# Reading an antibody interface on ribonuclease VapC

A tyrosine sits where a short loop runs into a helix on the bacterial ribonuclease VapC, amid a mix of hydrophobic and charged side chains. This patch is the target for the antibody Fv examined here. Nothing has been tested at the bench: all structures and binding effects are computed.

Target sequence: MFIDASALVAILCAETGYVTLADHLRSSGRPITSAFAIFETVMALSRKNGLSVEDGETEVRRFLVSAGIAIVAIADDESQAALAAHARFGKGRGHPAQLNMGDCFAYACARTHDVPLLFVGDDFPRTDIRLATV

Starting antibody: VH: QVQLVQSGAEVKKPGASVKVSCKAFGYTNEFALMHWVRQAPGQGLEWVGWIRLYDGRTNYAQKFQGRVTMTRDTSISTAYMELSRLRSDDTAVYYCARHETPDFEDIIWGQGTMVTVSS VL: DIQMTQSPSSVSASVGDRVTIACRASESILIDLNWYQQRPGKAPQLLIYAGSRLASGVPSRFSGSGSGTDFTLTINSLQPEDFATYYCQQLYDVPNTFGGGTKLEIK

Modelled complex:
Amino acid sequence: MFIDASALVAILCAETGYVTLADHLRSSGRPITSAFAIFETVMALSRKNGLSVEDGETEVRRFLVSAGIAIVAIADDESQAALAAHARFGKGRGHPAQLNMGDCFAYACARTHDVPLLFVGDDFPRTDIRLATV
Amino acid sequence: QVQLVQSGAEVKKPGASVKVSCKAFGYTNEFALMHWVRQAPGQGLEWVGWIRLYDGRTNYAQKFQGRVTMTRDTSISTAYMELSRLRSDDTAVYYCARHETPDFEDIIWGQGTMVTVSS
Amino acid sequence: DIQMTQSPSSVSASVGDRVTIACRASESILIDLNWYQQRPGKAPQLLIYAGSRLASGVPSRFSGSGSGTDFTLTINSLQPEDFATYYCQQLYDVPNTFGGGTKLEIK
């Protein structure tokens, strides 16, 4: 299961419906995330809660260890998959999914590792990505 | 296993304030929420609010907005709930309850603190 | 605010009976529901979390089911220690409201 930044933020910030997200994460035998998802999560915590970048990174990394979430690399295979995702589902491409750059890399990592995606929002269900939830 | 120990019973007059403490023993994850829940005599459970322990952000039930303040001191693993402008209908047992958002498994309750507001 | 309605408000039963308690949310809460047991004079204790997951140390005669708006706590083969008050709580959104409670009494 690849854990998108939107899910990490929702869990860490106790946002609406976070218990269900947290339950899905707990049910994963091999949860993974990426450096880009960590960056996006820290930026969101800094914006939402006023944490310094340093304190936000510390708390996010502590959570990753506690939840057993492994960090996977973003390499050229992911860049190719992310570009393919953008061409089909990207913002401004005429598709209702409207994936931004972060979404495209979350999609890519989930595809290259052949795992479902855990997320918040309406964009990913409008794509062909395998979802961790319904 | 985490244990929560609350401060002792309090008797207050109307218009006063009360501050209840809740100390955690054992290791806890910083991403926990500390909930505060009250129970008037013979009544059900009523959610007062929560405090997120890693950054101190709070959410309060609307009826307590402006009268409740929740704080924490991470250096001594203690959360606090202060309720001001007390009325006789604030007479209740006040519970703290700790919920680890990342691990989802347990809510651990304190023993409760009786607050009596007598005219 | 999400309203939580429990039914029945009280139930009378004998040791060995099967008891079912319902909890209804005013809007979908997904699976974000806990069940608690409270014995007289005691703090509440967690029985079920995330709608159906059994809390640590809770006997297997307790079970939770449901999703969305309709949830059920079931007690199979009622024991003397099960005579208590039971509460549901939604954790989907703030305020994290409780149901009104169900008092389980010995017949």
């Amino acid at each position: 299961m690849f854990i998108d930044a939107s899910a990490l933020v929702a869990i860490l910030c106790a946002e609406t419906g976070y218990v269900t997200l947290a339950d899905h994460l707990r049910s994963s035998g091999r949860p993974i995330t990426s450096a880009f998802a960590i960056f996006e999560t820290v930026m969101a915590l800094s914006r939402k809660n006023g944490l310094s970048v340093e304190d936000g990174e510390t708390e996010v990394r502590r959570f990753l260890v506690s939840a057993g979430i492994a960090i996977v690399a973003i390499a050229d295979d992911e860049s190719q998959a992310a570009l393919a995702a953008h061409a089909r589902f990207g913002k401004g491409r005429g598709h209702p999914a409207q994936l931004n750059m972060g979404d495209c890399f979350a999609y890519a990592c989930a595809r290259t590792h052949d795992v479902p995606l855990l997320f918040v929002g309406d964009d990913f269900p409008r794509t062909d990505i395998r979802l961790a939830t319904v | 296993q985490v244990q929560l120990v609350q401060s002792g019973a309090e008797v207050k007059k109307p218009g006063a304030s009360v501050k209840v403490s809740c100390k955690a023993f054992g290791y806890t994850n910083e991403f926990a929420l500390m909930h505060w829940v009250r129970q008037a005599p013979g009544q059900g459970l009523e959610w007062v609010g929560w405090i997120r322990l890693y950054d101190g952000r709070t959410n309060y039930a609307q009826k307590f907005q402006g009268r409740v303040t929740m704080t924490r001191d991470t250096s001594i693993s203690t959360a606090y709930m202060e309720l001001s402008r007390l009325r006789s209908d604030d007479t209740a047992v006040y519970y703290c309850a700790r919920h680890e958002t990342p691990d989802f498994e347990d809510i651990i309750w304190g023993q409760g603190t009786m607050v009596t507001v007598s005219s | 605010d999400i309203q939580m309605t429990q039914s029945p408000s009280s139930v009378s039963a004998s040791v060995g009976d099967r008891v079912t308690i319902a909890c209804r949310a005013s809007e979908s809460i997904l699976i974000d529901l806990n069940w608690y047991q409270q014995r007289p004079g005691k703090a509440p204790q967690l029985l079920i979390y995330a709608g159906s997951r059994l809390a640590s140390g809770v006997p297997s005669r307790f079970s939770g089911s449901g999703s969305g708006t309709d949830f059920t706590l079931t007690i199979n083969s009622l024991q003397p220690e099960d005579f208590a008050t039971y509460y549901c709580q939604q954790l989907y959104d703030v305020p994290n409201t409780f149901g009104g409670g169900t008092k389980l009494e010995i017949k």

Antibody residues are marked heavy or light and numbered sequentially along each chain. Each mutant is made from, and compared with, the reference, meaning the best design so far.

## 1. Light Asp32→Thr

In which direction does light Asp32→Thr push binding?

Prediction: Sharply downward. In CDR-L1, the aspartate rests against target Gly17 and Val19 and hydrogen-bonds to both the backbone and side chain of target Thr20. The mutant has no reliable pose, but neutral, branched threonine probably cannot reproduce those bonds.

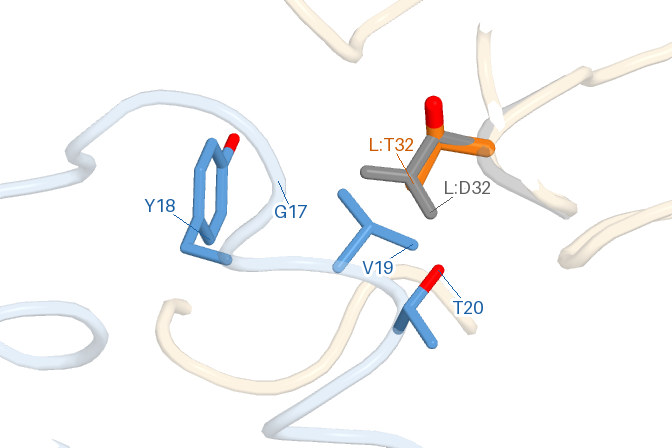
Light Asp32→Thr beside target Gly17, Val19 and Thr20, with the old side chain gray, the new one orange and target residues blue. The close-ups each come from a single predicted structure, whose polar contacts are dashed; the discussion ignores those that don't recur across predictions.

## 2. Light Leu91→Pro

Is light Leu91→Pro neutral for binding?

Prediction: No, it is very detrimental. This CDR-L3 leucine only grazes target Tyr18 and Val19, so its contacts do not explain the loss. Proline may distort the loop backbone, though the mutant's placement is uncertain.

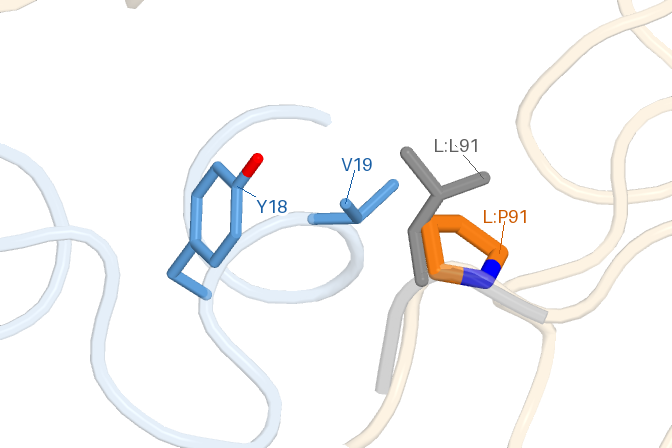
Light Leu91→Pro near target Tyr18 and Val19.

## 3. Light Asp32→His

Does light Asp32→His outperform the reference?

Prediction: No, it falls far short. The aspartate's hydrogen bonds to target Thr20 are again at stake, and no dependable pose emerges. Backbone amides near the start of a helix welcome a small, negative acceptor, which histidine likely imitates poorly.

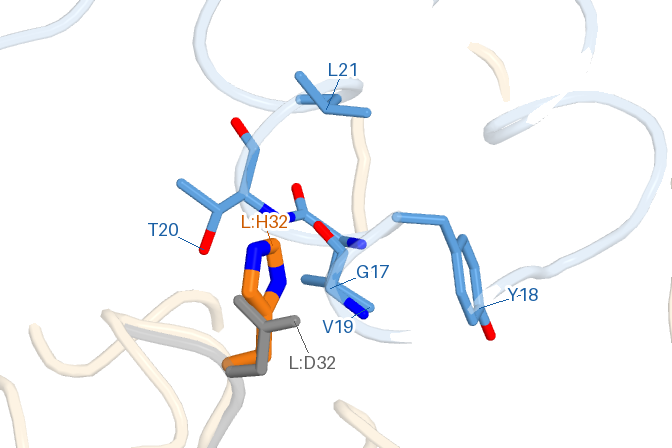
Light Asp32→His, overlaid on the reference pose, beside target Gly17 through Leu21.

## 4. Light Arg53→Leu

Is light Arg53→Leu harmful or helpful?

Prediction: Very harmful, apparently. The CDR-L2 arginine forms a salt bridge with target Asp23 and a hydrogen bond with target Ser27. Leucine's side chain can make neither, a plausible cause, although its own contacts are unresolved.

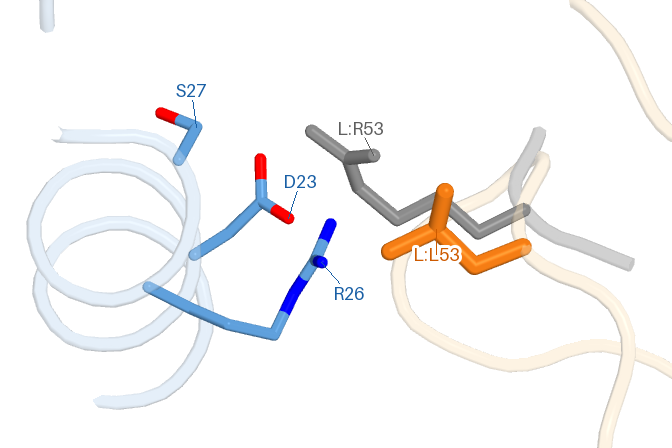
Light Arg53→Leu near target Asp23, Arg26 and Ser27.

## 5. Heavy Phe31→Tyr

What is the verdict on heavy Phe31→Tyr?

Prediction: Unfavorable, with weaker binding expected. The CDR-H1 phenylalanine lies against target Leu12, Glu59 and Phe63. The mutant cannot be placed confidently; its added hydroxyl may be crowded or buried without a partner.

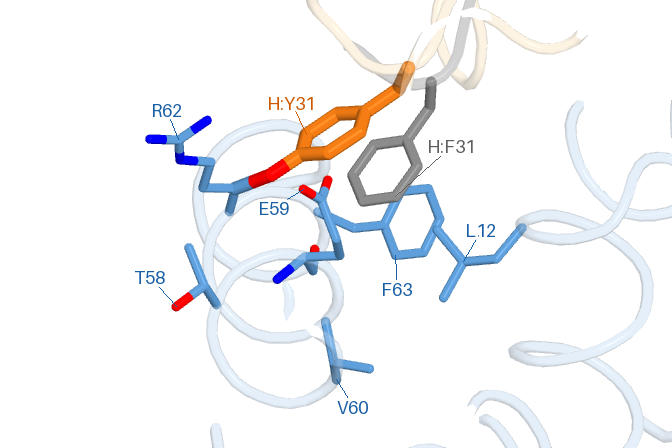
Heavy Phe31→Tyr among target Leu12, Glu59, Arg62 and Phe63.

## 6. Light Leu30→Thr

Which way does light Leu30→Thr move binding?

Prediction: Steeply downward. The CDR-L1 leucine touches only target Thr20, which hardly explains so large a drop. With no trustworthy pose to inspect, one guess is that threonine's polar, beta-branched side chain disturbs the loop.

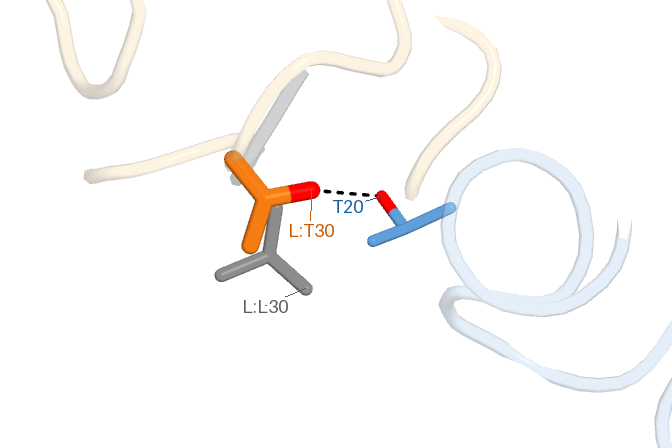
Light Leu30→Thr beside target Thr20.

## 7. Light Ile31→Asn

Is light Ile31→Asn a neutral change?

Prediction: No, it is detrimental. This CDR-L1 isoleucine covers target Thr20 and Asp23. Where asparagine would sit is unclear, but its polar amide presumably offers a poorer packing surface.

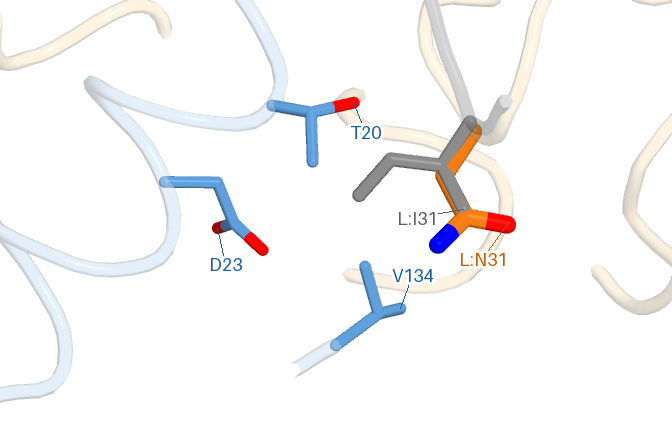
Light Ile31→Asn near target Thr20, Asp23 and Val134.

## 8. Light Asp32→Met

Does light Asp32→Met bind better than the reference?

Prediction: No, it does far worse. Methionine is flexible, yet lacks the oxygens with which aspartate engages target Thr20, and the mutant finds no convincing pose. Together with threonine and histidine, it suggests that this position needs a compact carboxylate.

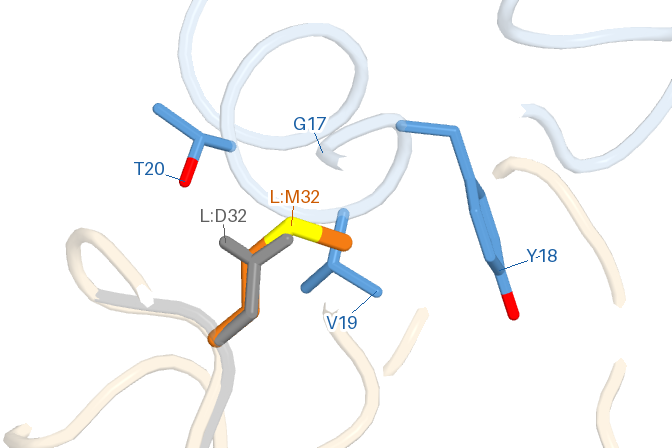
Light Asp32→Met, overlaid on the reference pose, beside target Gly17 through Thr20.

## 9. Light Tyr92→Leu

Does light Tyr92→Leu help or harm?

Prediction: It appears to do great harm. The CDR-L3 tyrosine lies over target Thr16 and Gly17, making a backbone-to-backbone hydrogen bond with the glycine. Leucine could keep that bond in principle, so the flat ring itself may matter, but the mutant's geometry is uncertain.

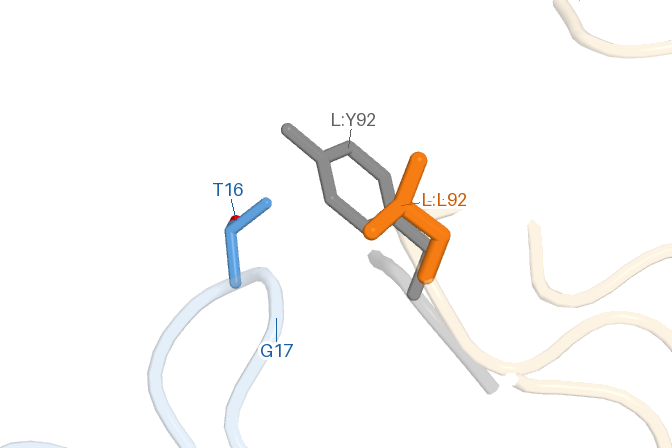
Light Tyr92→Leu beside target Thr16 and Gly17.

## 10. Heavy Thr101→Leu

What is the verdict on heavy Thr101→Leu?

Prediction: Favorable, with stronger binding expected. Both residues at this CDR-H3 position contact target Tyr18. With the partner unchanged, the gain probably comes from setting a larger nonpolar surface against its ring. This mutant becomes the reference.

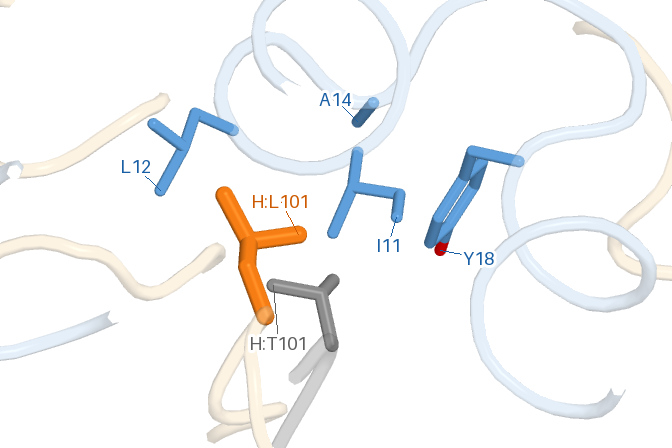
Heavy Thr101→Leu near target Ile11, Leu12, Ala14 and Tyr18.

## 11. Heavy Pro102→Ile

In which direction does heavy Pro102→Ile push binding?

Prediction: Strongly upward. The CDR-H3 proline meets only target Phe63, whereas isoleucine also reaches target Leu25 and Ala67. It seems to fill a hydrophobic recess between helices, and removing proline may let the loop settle differently.

Elsewhere, heavy Glu30 gains a salt bridge to target Arg62, heavy Trp50 meets target Ala14, and heavy Leu101 reaches target Ile11. Heavy Tyr54 and His99 lose touch with target Leu51 and Tyr18, respectively, and light Ile31 loses a backbone hydrogen bond to target Thr20. The mutation is carried forward.

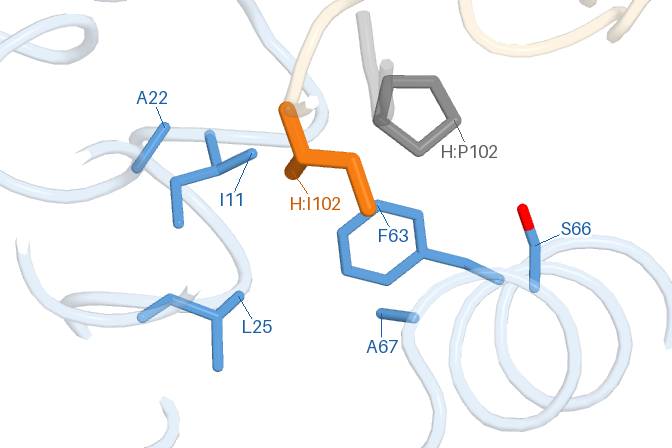
Heavy Pro102→Ile among target Ile11, Leu25, Phe63 and Ala67.

## 12. Heavy Phe104→Leu

Is heavy Phe104→Leu neutral for binding?

Prediction: No, it is beneficial. In the reference, this CDR-H3 ring contacts target Tyr18, Val19 and Ala22. Leucine keeps the last two and trades the tyrosine for target Asp23, perhaps fitting the helix face more comfortably. It joins the reference.

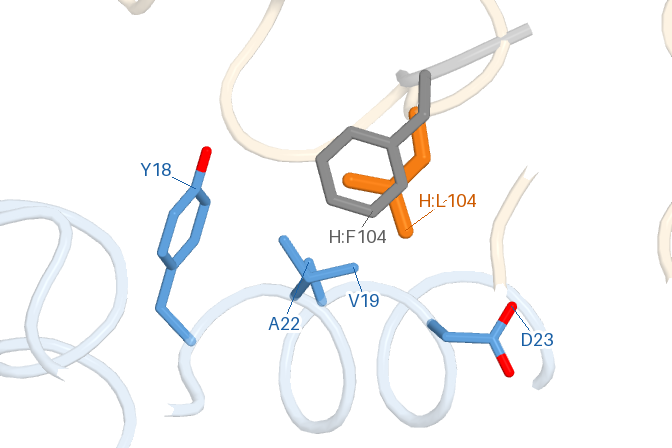
Heavy Phe104→Leu against target Tyr18, Val19, Ala22 and Asp23.

## 13. Light Asp93→Glu

Does light Asp93→Glu outperform the reference?

Prediction: No, they perform about alike. The longer glutamate in CDR-L3 still touches target Thr16 but loses aspartate's hydrogen bond to it, suggesting that the bond contributes little. Aspartate stays.

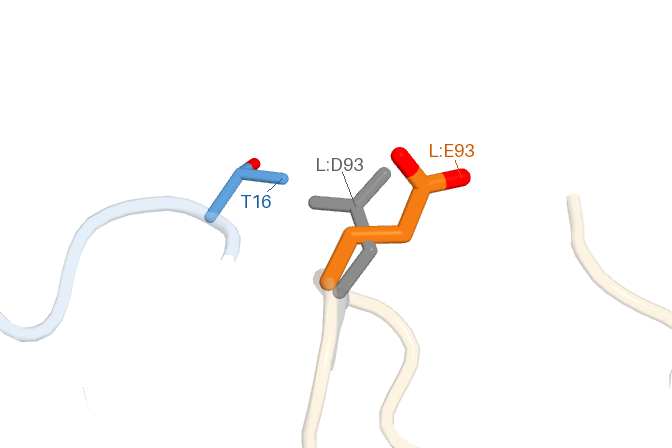
Light Asp93→Glu beside target Thr16.

## 14. Heavy Tyr54→Phe

Is heavy Tyr54→Phe harmful or helpful?

Prediction: Neither, apparently. Either CDR-H2 ring rests on target Leu12 and Glu59. Phenylalanine gives up a hydrogen bond to the target Leu12 backbone and picks up target Leu45. Meanwhile, heavy Glu30 gains packing against target Glu59, and light Asp32 loses packing against target Thr20. These shifts may cancel, and tyrosine is retained.

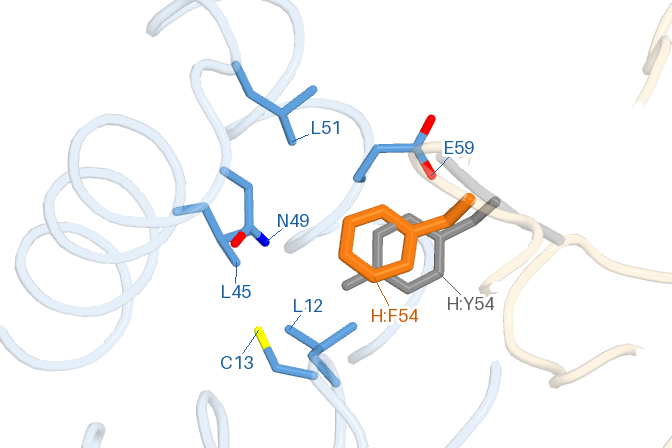
Heavy Tyr54→Phe near target Leu12, Leu45 and Glu59.

## 15. Heavy Arg52→Leu

What is the verdict on heavy Arg52→Leu?

Prediction: Indifferent, with no real change. Leucine preserves this CDR-H2 position's contact with target Cys13 but drops hydrogen bonds to that residue's backbone and to target Asn49. Neighbors may compensate: heavy Arg57 now bonds to target Asn49, and heavy Leu33 meets target Tyr18. The reference stands.

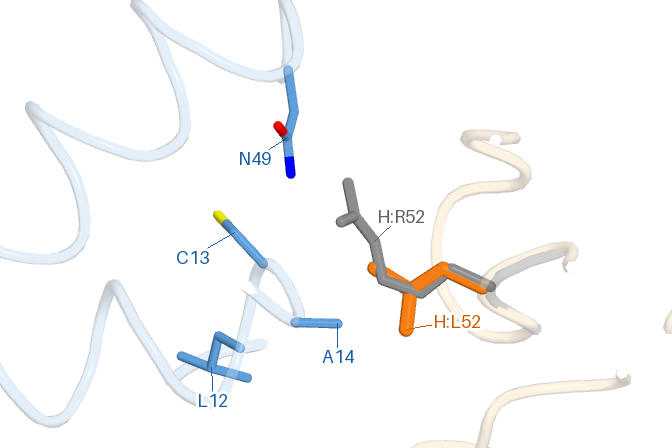
Heavy Arg52→Leu near target Cys13, Ala14 and Asn49.

## 16. Heavy Leu104→Arg

Which way does heavy Leu104→Arg move binding?

Prediction: Downward. Arginine abandons leucine's contacts with target Val19, Ala22 and Asp23 and merely brushes target Arg26. That target residue loses its contact with heavy Ile102 and its salt bridge with heavy Asp103, and now lies near light Arg53. Lost packing and crowded positive charges are the likely causes, and leucine stays.

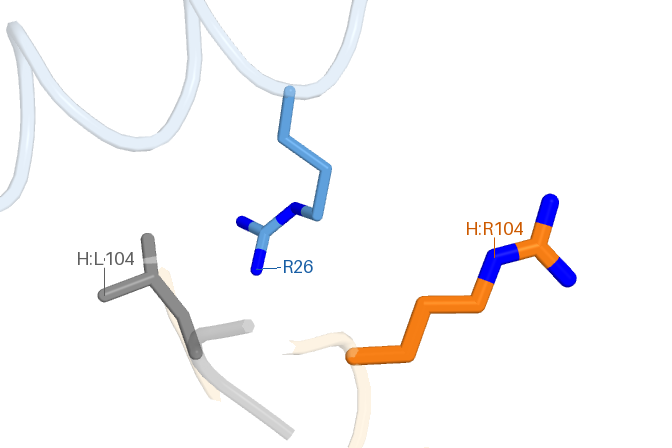
Heavy Leu104→Arg near target Arg26, with the reference antibody overlaid on the mutant's pose.

## 17. Light Leu30→Ala

Is light Leu30→Ala a neutral change?

Prediction: Yes, roughly neutral. Alanine scarcely reaches target Thr20, and light Asp32 also loses its packing there. Leucine's bulk therefore seems dispensable, which points to something specific to threonine in mutant 6. The reference is unchanged.

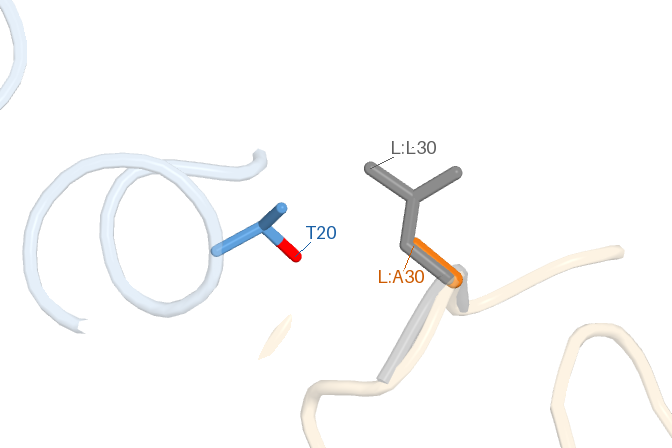
Light Leu30→Ala beside target Thr20.

## The best design

Mutant 12 is the best overall, combining heavy Thr101→Leu, Pro102→Ile and Phe104→Leu. It is predicted to bind far better than the start, with a confidently modelled interface.

Final sequence: VH: QVQLVQSGAEVKKPGASVKVSCKAFGYTNEFALMHWVRQAPGQGLEWVGWIRLYDGRTNYAQKFQGRVTMTRDTSISTAYMELSRLRSDDTAVYYCARHELIDLEDIIWGQGTMVTVSS VL: DIQMTQSPSSVSASVGDRVTIACRASESILIDLNWYQQRPGKAPQLLIYAGSRLASGVPSRFSGSGSGTDFTLTINSLQPEDFATYYCQQLYDVPNTFGGGTKLEIK

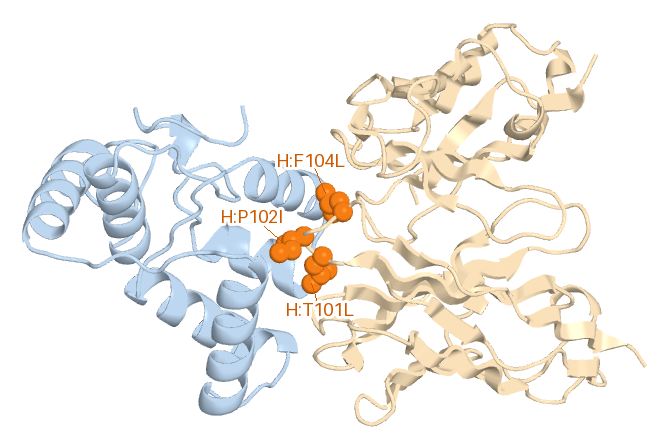
The whole final complex, with the target pale blue, the antibody pale orange and side chains that differ from the start as orange spheres.

## What VapC wants from a binder

The predictions favor aliphatic side chains in CDR-H3. In the final model, heavy Leu101 covers target Ile11, Leu12 and Tyr18; heavy Ile102 settles against target Ile11, Ala22, Arg26 and Phe63; and heavy Leu104 follows target Val19, Ala22 and Asp23. Nearby, heavy position 31 prefers phenylalanine to tyrosine.

On the light chain, they favor Asp32 for hydrogen bonds to target Thr20, Arg53 for a salt bridge to target Asp23, nonpolar Ile31 against both, and aromatic Tyr92 over target Thr16 and Gly17. Heavy positions 52 and 54 and light position 93 each tolerate the one replacement tried, so a modelled hydrogen bond is not always an important one.

The predictions argue against replacing light Asp32, placing arginine at heavy 104, or introducing proline at light 91. Light position 30 accepts leucine or alanine, but threonine there is best avoided.